A leucine on one helix of the target, human cytochrome b-c1 complex subunit 7, sat at the centre of the site, surrounded by hydrophobic side chains from an antibody Fv. All structures and outcomes here were computed, and none was confirmed by experiment.

Target sequence: AGKQAVSASGKWLDGIRKWYYNAAGFNKLGLMRDDTIYEDEDVKEAIRRLPENLYNDRMFRIKRALDLNLKHQILPKEQWTKYEEENFYLEPYLKEVIRERKEREEWAKK

Starting Fv: VH: EVQLVQSGAEVKKPGASVKVSCKASGYTSTFQILHWVRQAPGQGLEWIGGIVMIDETTKYRQKFQGRVTMTADTSTSTVYMELSSLRSEDTAVYYCARVDFRYIGSFISYDLSVWGQGTLVTVSS VL: DVQVTQSPSSLSASVGDRVTITCRSSQSLSSENYVNYLSWYLHKPGKAPQLLIYETSNRFSGVPDRFSGSGSGTDFTLTISSLQPEDFATYYCMQGVKGQRTFGQGTKVEIK

This is the structural model for those sequences.
């Protein structure tokens, strides 16, 4: 499918993403990258479209992270979110929301 | 950007309760933790407690345990702090403050980056 | 609870001076599954406090380079390398341990 392995440049891009991931620190609270995206109107709509299981999992991770923050805690290292286990669950929905908005804007020009 | 707007000044008698509100406007996010800090006349800053808005999980300074209750209304992005059994020593300016992960760039930071304007509570006979 | 002692309680200084404020806690700020931290705030009368330094040494957005923080364990320092007219204010450290947050008593920096 479209998620098959890509060229050597794709491997280097994964390396950059892993470095950022570790530098940002959200993984120590058990968050995924897509949990942390700035919630503009497109992102809010993408979140509304999530299947119930993905929405509930996201909400659980966020509630846990906020509780840890309130208590000055992080997870044990073996429970930190690992880059290799990321699935970028919001991307398909966000891409569709953005595409729909741009189509509406294009029609308004006509 | 994000602003925290607090309710107006209050005058109360000893033994009464006061409820101060703090409304977040501008950017809203699932990641909202609000804290309350006060400053009595001639004194320094004193942390009272904090609340996670989405599930109302709280942590209070032990000195206030039993007298303070914090609640949240996510539909209005508003947090409330109620302090009961007021004494003259509770006269202070009460601030709400928010952890804002976006400004700090780290989700393990616990710092108070956005502050409300303050609410003067006066307790007098 | 953690006790936090800030020193000095006040100081007088001139524009251009180097100013150092210290903050000492009764407990170490690090442990295995607990993240202890220290932050520094500026407070002027009639205004809300402002964050200057987070996580011991990181400047908050918009904070000038003349402000720096350092320290570890129980001893922490805020340094203003060249005091400016707008820096006359009261400064507070805040230390967090196991979900409790404690401010130092404050250091008032006054014009000489």
């Amino acid at each position: 499918a479209g998620k098959q392995a890509v060229s050597a440049s794709g491997k280097w891009l994964d390396g950059i993403r892993k470095w950022y991931y570790n530098a940002a620190g959200f993984n120590k609270l058990g968050l995924m990258r897509d949990d942390t995206i700035y919630e503009d109107e497109d992102v809010k709509e993408a979140i509304r479209r999530l299947p119930e299981n993905l929405y509930n999992d996201r909400m659980f991770r966020i509630k846990r992270a906020l509780d840890l923050n309130l208590k000055h805690q992080i997870l044990p290292k073996e429970q930190w979110t690992k880059y290799e286990e990321e699935n970028f669950y919001l991307e398909p929905y966000l891409k569709e929301v953005i595409r729909e908005r741009k189509e509406r804007e294009e029609w308004a020009k006509k | 950007e994000v602003q925290l707007v607090q309710s107006g000044a209050e005058v109360k008698k000893p033994g009464a309760s006061v409820k101060v509100s703090c409304k977040a406007s501008g950017y809203t996010s699932t990641f909202q933790i609000l804290h309350w800090v006060r400053q009595a006349p001639g004194q320094g800053l004193e942390w009272i407690g904090g609340i996670v808005m989405i599930d109302e999980t709280t942590k209070y300074r032990q000195k206030f345990q039993g007298r303070v209750t914090m609640t949240a209304d996510t539909s209005t992005s508003t947090v409330y702090m109620e302090l009961s059994s007021l004494r003259s020593e509770d006269t202070a300016v009460y601030y709400c403050a928010r952890v804002d992960f976006r400004y700090i760039g780290s989700f393990i930071s616990y710092d108070l980056s956005v502050w409300g304007q303050g609410t003067l509570v006066t307790v007098s006979s | 609870d953690v006790q936090v002692t800030q020193s000095p309680s006040s100081l007088s200084a001139s524009v251009g001076d180097r100013v150092t404020i210290t903050c000492r806690s009764s407990q170490s700020l690090s442990s295995e599954n607990y993240v202890n931290y220290l932050s520094w705030y500026l407070h002027k009368p009639g205004k809300a406090p402002q964050l200057l330094i987070y996580e011991t040494s990181n400047r908050f957005s918009g904070v000038p380079d003349r402000f720096s923080g350092s320290g570890s364990g129980t001893d922490f320092t805020l340094t203003i390398s060249s005091l400016q007219p707008e820096d006359f204010a009261t400064y507070y450290c805040m230390q967090g341990v196991k979900g409790q947050r404690t401010f130092g008593q404050g250091t008032k920096v006054e014009i000489k």

Numbering ran sequentially along each chain, not by an antibody scheme. That leucine, target Leu66, met heavy-chain Phe31, Ile33, Val52, Ile54 and Phe101. Heavy-chain CDR1 also reached target Tyr38 and Glu39, while the light chain lay along target Leu70 to Ile74.

## Heavy-chain Tyr110Thr and light-chain Arg101Tyr

Carrying heavy-chain Tyr110Thr and light-chain Arg101Tyr, the Fv was predicted to bind far worse than the start, which remained the current lead. Both original residues had contacted target His72. The mutant could not be placed reliably, and neither mutation could be blamed from this pair alone.

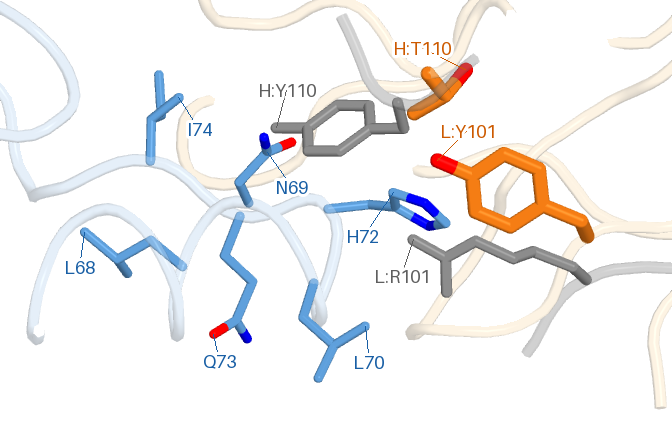
Heavy-chain Tyr110Thr and light-chain Arg101Tyr (old gray, new orange) beside target Asn69, Leu70 and His72 (blue). These views use one predicted model apiece and draw its polar contacts as dashes; the discussion ignores those that don't recur across predictions.

## Heavy-chain Val99Asp and Ser106Lys

Once heavy-chain Val99Asp and Ser106Lys were made, the modelled interaction was strengthened, and both were carried forward. Before and after, position 99 only grazed target Asn69 and position 106 target Ala24, while light-chain Val35 lost its packing against target Ile74. These contacts did not explain the gain, and neither mutation was tested alone.

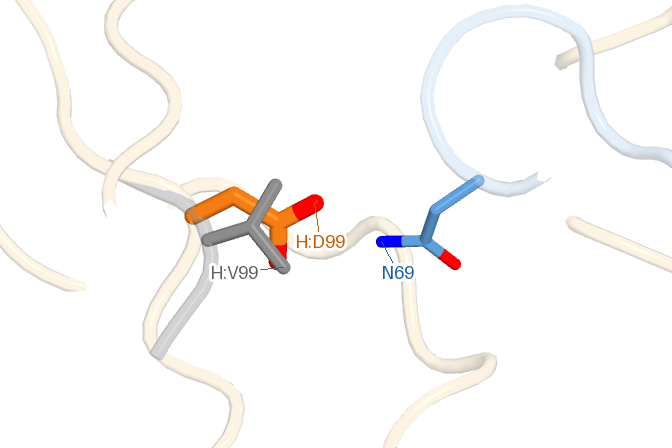
Heavy-chain Val99Asp beside target Asn69.

## Heavy-chain Ile108Tyr

Adding heavy-chain Ile108Tyr left predicted binding about the same, so it was not kept. Isoleucine had rested on target Leu29; tyrosine hydrogen-bonded to the target backbone at Ala23 and Ala24. Losses elsewhere, including heavy-chain Phe101 against target Leu66, may have offset those bonds.

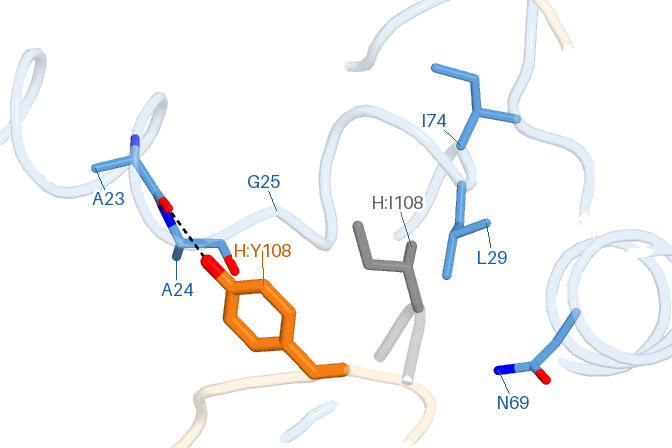
Heavy-chain Ile108Tyr with target Ala23, Ala24 and Leu29.

## Heavy-chain Arg102Tyr

The heavy-chain Arg102Tyr mutant, set against the current lead, was a weaker predicted binder and was dropped. Either side chain lay against target Tyr38, but heavy-chain Tyr27 lost its hydrogen bond to the target Glu39 backbone. Arginine's positive charge may better suit this acidic stretch.

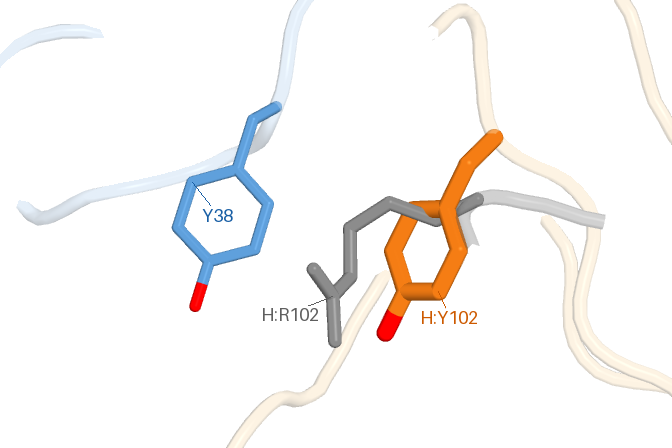
Heavy-chain Arg102Tyr beside target Tyr38.

## Heavy-chain Gly50Val

Heavy-chain Gly50Val came out behind the current lead in the prediction. Valine packed against target Leu70, which glycine had hardly reached, but heavy-chain Tyr27 and Thr30 lost hydrogen bonds to target Glu39. The added bulk may have nudged the target away from them.

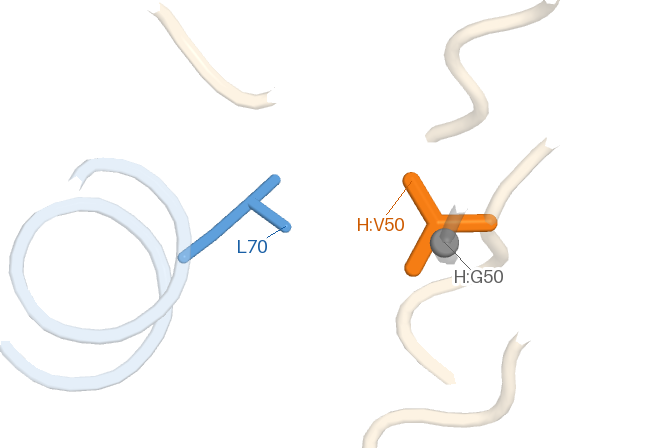
Heavy-chain Gly50Val beside target Leu70.

## Heavy-chain Ile108Pro

Carrying heavy-chain Ile108Pro, the Fv was expected to bind like the current lead, which stayed in place. Proline gave up target Leu29 and found no lasting partner, suggesting that isoleucine's contact contributed little.

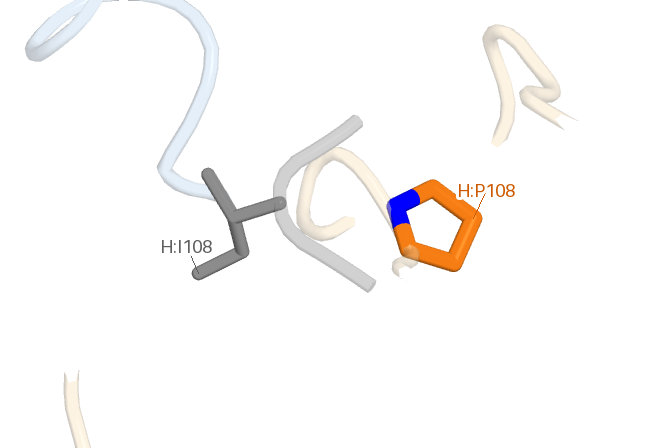
Heavy-chain Ile108Pro, with the old binder laid onto the new pose and no target residue close enough to draw.

## Heavy-chain Phe107Lys

With heavy-chain Phe107Lys made, the computed interaction was preserved, and the lead was unchanged. Phenylalanine had covered target Phe26, Leu31 and Thr36, whereas lysine held no stable contact. Heavy-chain Phe101 picked up target Leu29, Leu31 and Ala65, perhaps compensating on this hydrophobic patch.

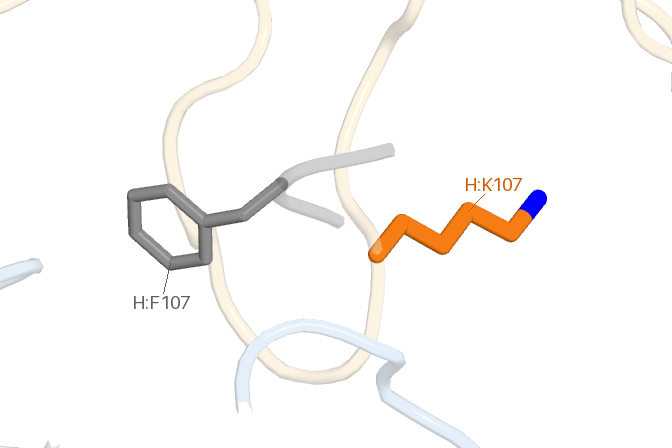
Heavy-chain Phe107Lys, with the old binder overlaid on the new pose and no target residue near enough to show.

## Heavy-chain Ser109Tyr

Adding heavy-chain Ser109Tyr made predicted binding weaker. Serine had only brushed target Asn69 in the current lead, while tyrosine pressed against both Asn69 and Leu29. The extra packing did not account for the loss, though the ring may have crowded the loop.

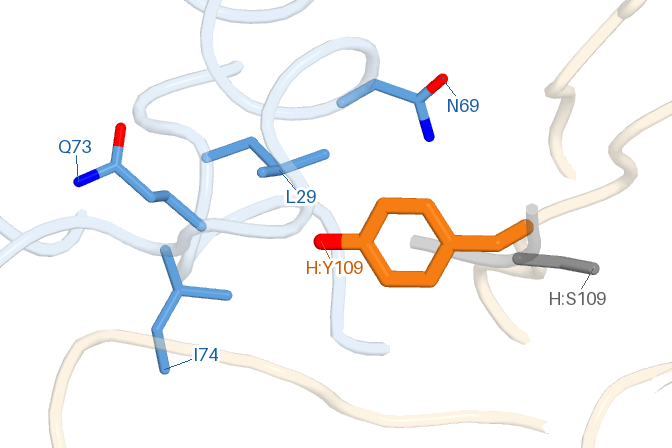
Heavy-chain Ser109Tyr with target Leu29 and Asn69.

## Heavy-chain Val52Met

Set against the current lead, heavy-chain Val52Met was a far weaker binder in the model. Valine had sat on target Leu66; methionine spread across Lys63, Leu66 and Asp67. Heavy-chain Ile54 lost target Leu66, and heavy-chain Thr30 lost its backbone bond to target Glu39, suggesting that the longer side chain disrupted a close fit.

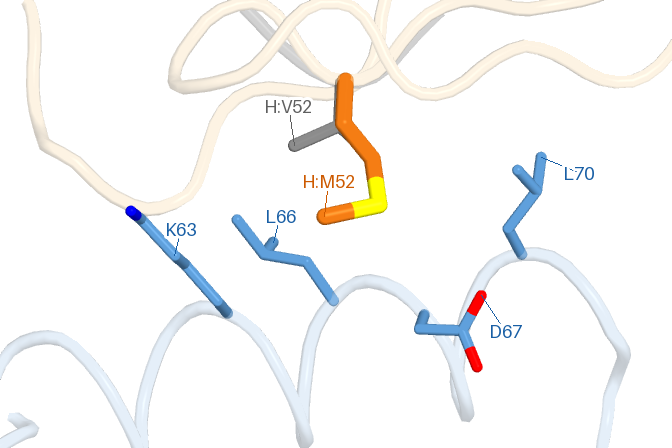
Heavy-chain Val52Met with target Lys63, Leu66 and Asp67.

## Light-chain Arg101Tyr

Tested alone, light-chain Arg101Tyr was predicted to fall far behind the current lead. Like arginine, tyrosine hydrogen-bonded to target His72 and the Leu70 backbone, so local contacts offered no explanation. Elsewhere, heavy-chain Phe107 lost its packing, but that had been tolerated before. Arginine's charge or flexibility may have mattered, and its removal probably contributed to the first mutant's decline.

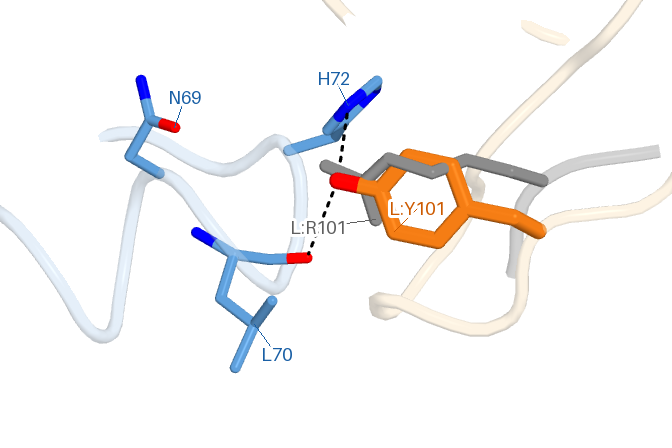
Light-chain Arg101Tyr with target Asn69, Leu70 and His72.

## Heavy-chain Ile108Arg

Carrying heavy-chain Ile108Arg, the Fv was modelled as binding like the current lead, so isoleucine stayed. Arginine left target Leu29 and merely skimmed Asn69. Aromatic, rigid and charged replacements had now all been tolerated here.

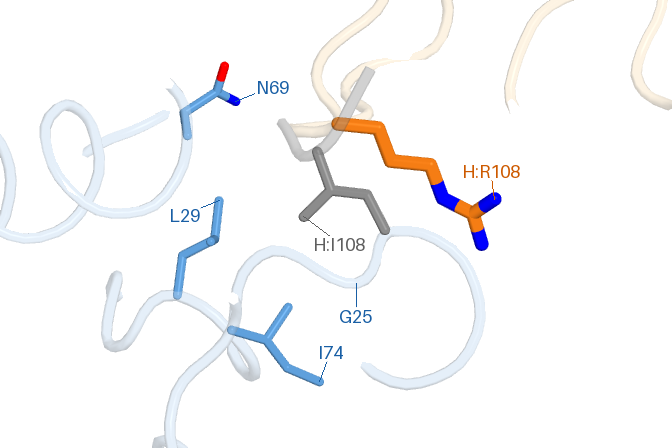
Heavy-chain Ile108Arg with target Leu29 and Asn69.

## Light-chain Val35Tyr

Once light-chain Val35Tyr was made, the predicted interaction stayed about level, and the mutation was not kept. Tyrosine retained valine's backbone bond to target His72, added a hydrogen bond to Asn69 and lay along His72 to Ile74. Why this broader contact brought no benefit was unclear.

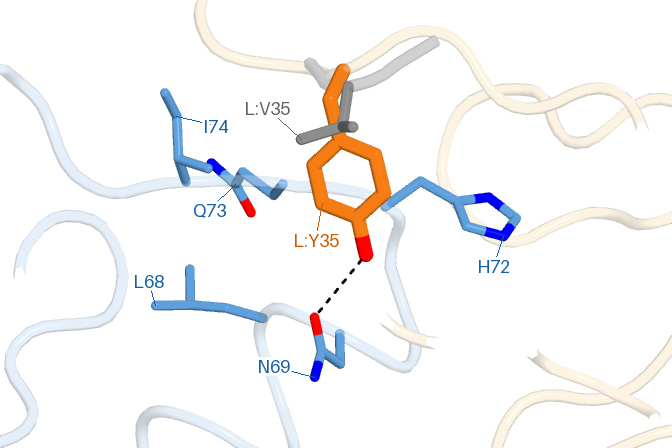
Light-chain Val35Tyr with target Asn69, His72, Gln73 and Ile74.

## Heavy-chain Phe107His

Adding heavy-chain Phe107His made no real difference to expected binding, and the lead stood. Histidine abandoned target Phe26, Leu31 and Thr36 and scarcely reached Ala24. As with lysine, heavy-chain Phe101 took up target Leu29 and Leu31, again a possible compensation.

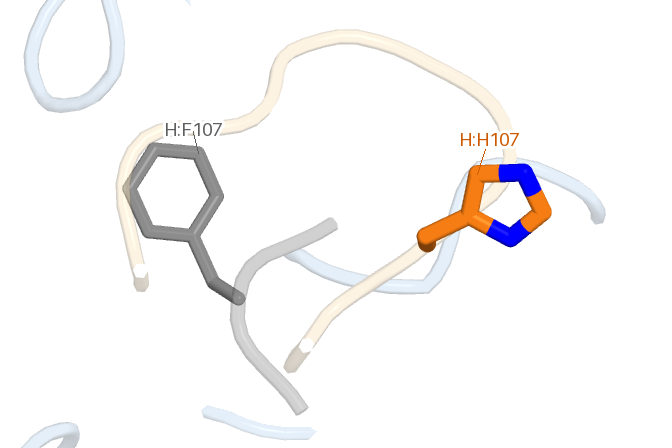
Heavy-chain Phe107His, with the old binder superposed on the new pose and no target residue within drawing range.

## Heavy-chain Ile33Asn

The heavy-chain Ile33Asn mutant was a weaker predicted binder than the current lead. Isoleucine had packed against target Leu66 and Asn69; asparagine still touched Leu66 and hydrogen-bonded to its backbone and to Asn69. However, heavy-chain Tyr27 and Thr30 lost their bonds to target Glu39. A nonpolar side chain probably seated this loop better.

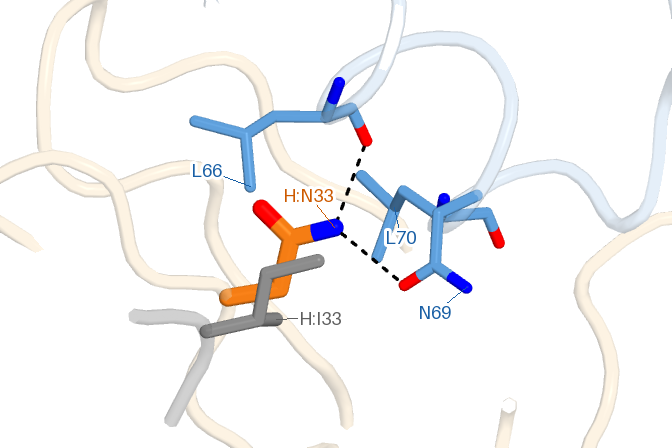
Heavy-chain Ile33Asn with target Leu66, Asn69 and Leu70.

## Heavy-chain Thr30Lys and light-chain Gly99Gln

Together, heavy-chain Thr30Lys and light-chain Gly99Gln came out behind the current lead in the computation. Threonine had bonded to target Glu39 and nestled against Met59 and Ile62, none of which lysine maintained. Glutamine leaned on target Lys71 but lost glycine's backbone bonds to Lys71 and His72. The binder shifted on the target, and either mutation could have been responsible.

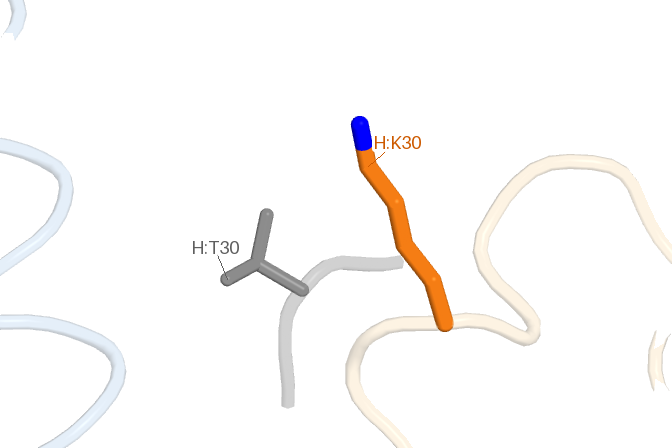
Heavy-chain Thr30Lys, with the old binder laid onto the new pose and no target residue close enough to draw.

## Heavy-chain Tyr110Thr

Carrying heavy-chain Tyr110Thr, the Fv was predicted to bind slightly better and became the current lead. Tyrosine had rested against target Asn69 and His72, while threonine made no persistent contact. The contacts did not explain the gain, though removing the ring may have eased crowding. This further implicated light-chain Arg101Tyr in the first mutant.

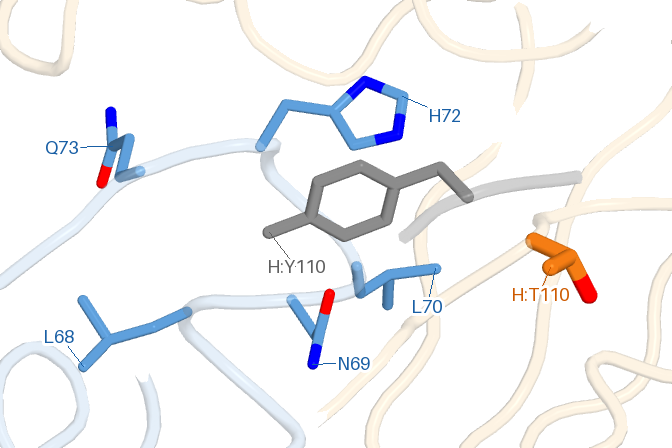
Heavy-chain Tyr110Thr with target Asn69 and His72.

## Heavy-chain Gln32Phe and Val52Phe

Once heavy-chain Gln32Phe and Val52Phe were made, the modelled interaction was undermined, and both were dropped. Position 32 stayed at the fringe of target Leu66, while position 52 expanded from Leu66 onto target Lys63, Asp67 and Leu70. Heavy-chain Tyr27 lost target Tyr38 and Glu39. Bulk at position 52 was a plausible cause, as with methionine, but was not isolated here.

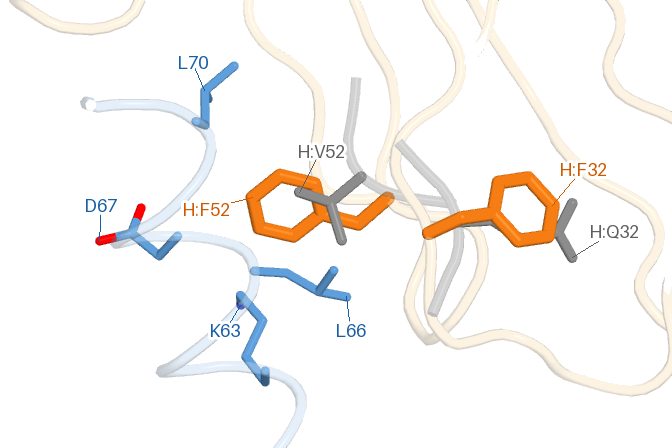
Heavy-chain Gln32Phe and Val52Phe with target Lys63, Leu66, Asp67 and Leu70.

## Heavy-chain Tyr103Phe

Adding heavy-chain Tyr103Phe made predicted binding slightly tighter, and it was kept. The ring moved from target Phe26 to Thr36, and heavy-chain Ile54 gained target Met59. Losing the hydroxyl may have made the ring easier to bury.

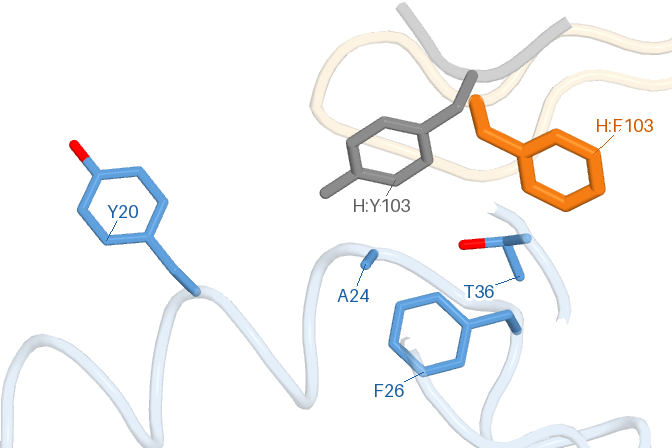
Heavy-chain Tyr103Phe with target Phe26 and Thr36.

## Final design

The best design combined heavy-chain Val99Asp, Tyr103Phe, Ser106Lys and Tyr110Thr. It was predicted to bind far better than the start, with a confidently modelled interface.

Final Fv: VH: EVQLVQSGAEVKKPGASVKVSCKASGYTSTFQILHWVRQAPGQGLEWIGGIVMIDETTKYRQKFQGRVTMTADTSTSTVYMELSSLRSEDTAVYYCARDDFRFIGKFISTDLSVWGQGTLVTVSS VL: DVQVTQSPSSLSASVGDRVTITCRSSQSLSSENYVNYLSWYLHKPGKAPQLLIYETSNRFSGVPDRFSGSGSGTDFTLTISSLQPEDFATYYCMQGVKGQRTFGQGTKVEIK

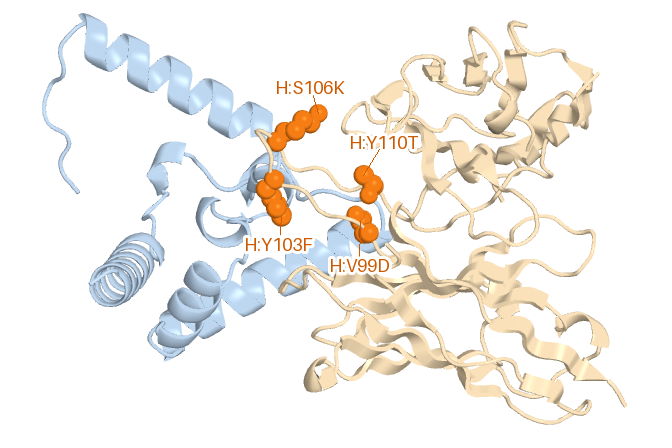
The final complex, with the target pale blue, the binder pale orange and side chains differing from the start as orange spheres.

The predictions favored a hydrophobic cluster around target Leu66, formed by heavy-chain Phe31, Ile33, Val52, Ile54 and Phe101, with position 33 nonpolar and position 52 compact. Polar anchors flanked it: heavy-chain Tyr27 and Thr30 at target Glu39, and light-chain Gly99 and especially Arg101 at target Leu70 to His72.

In heavy-chain CDR3, they favored Asp99 with Lys106, retention of Arg102 and, slightly, Phe103 and Thr110, while positions 107 and 108 tolerated varied chemistry. They disfavored tyrosine at light-chain 101 and extra bulk at heavy-chain 50, 52 and 109, even where it added contacts. Mutants that lost hydrogen bonds to target Glu39 were consistently predicted to bind worse.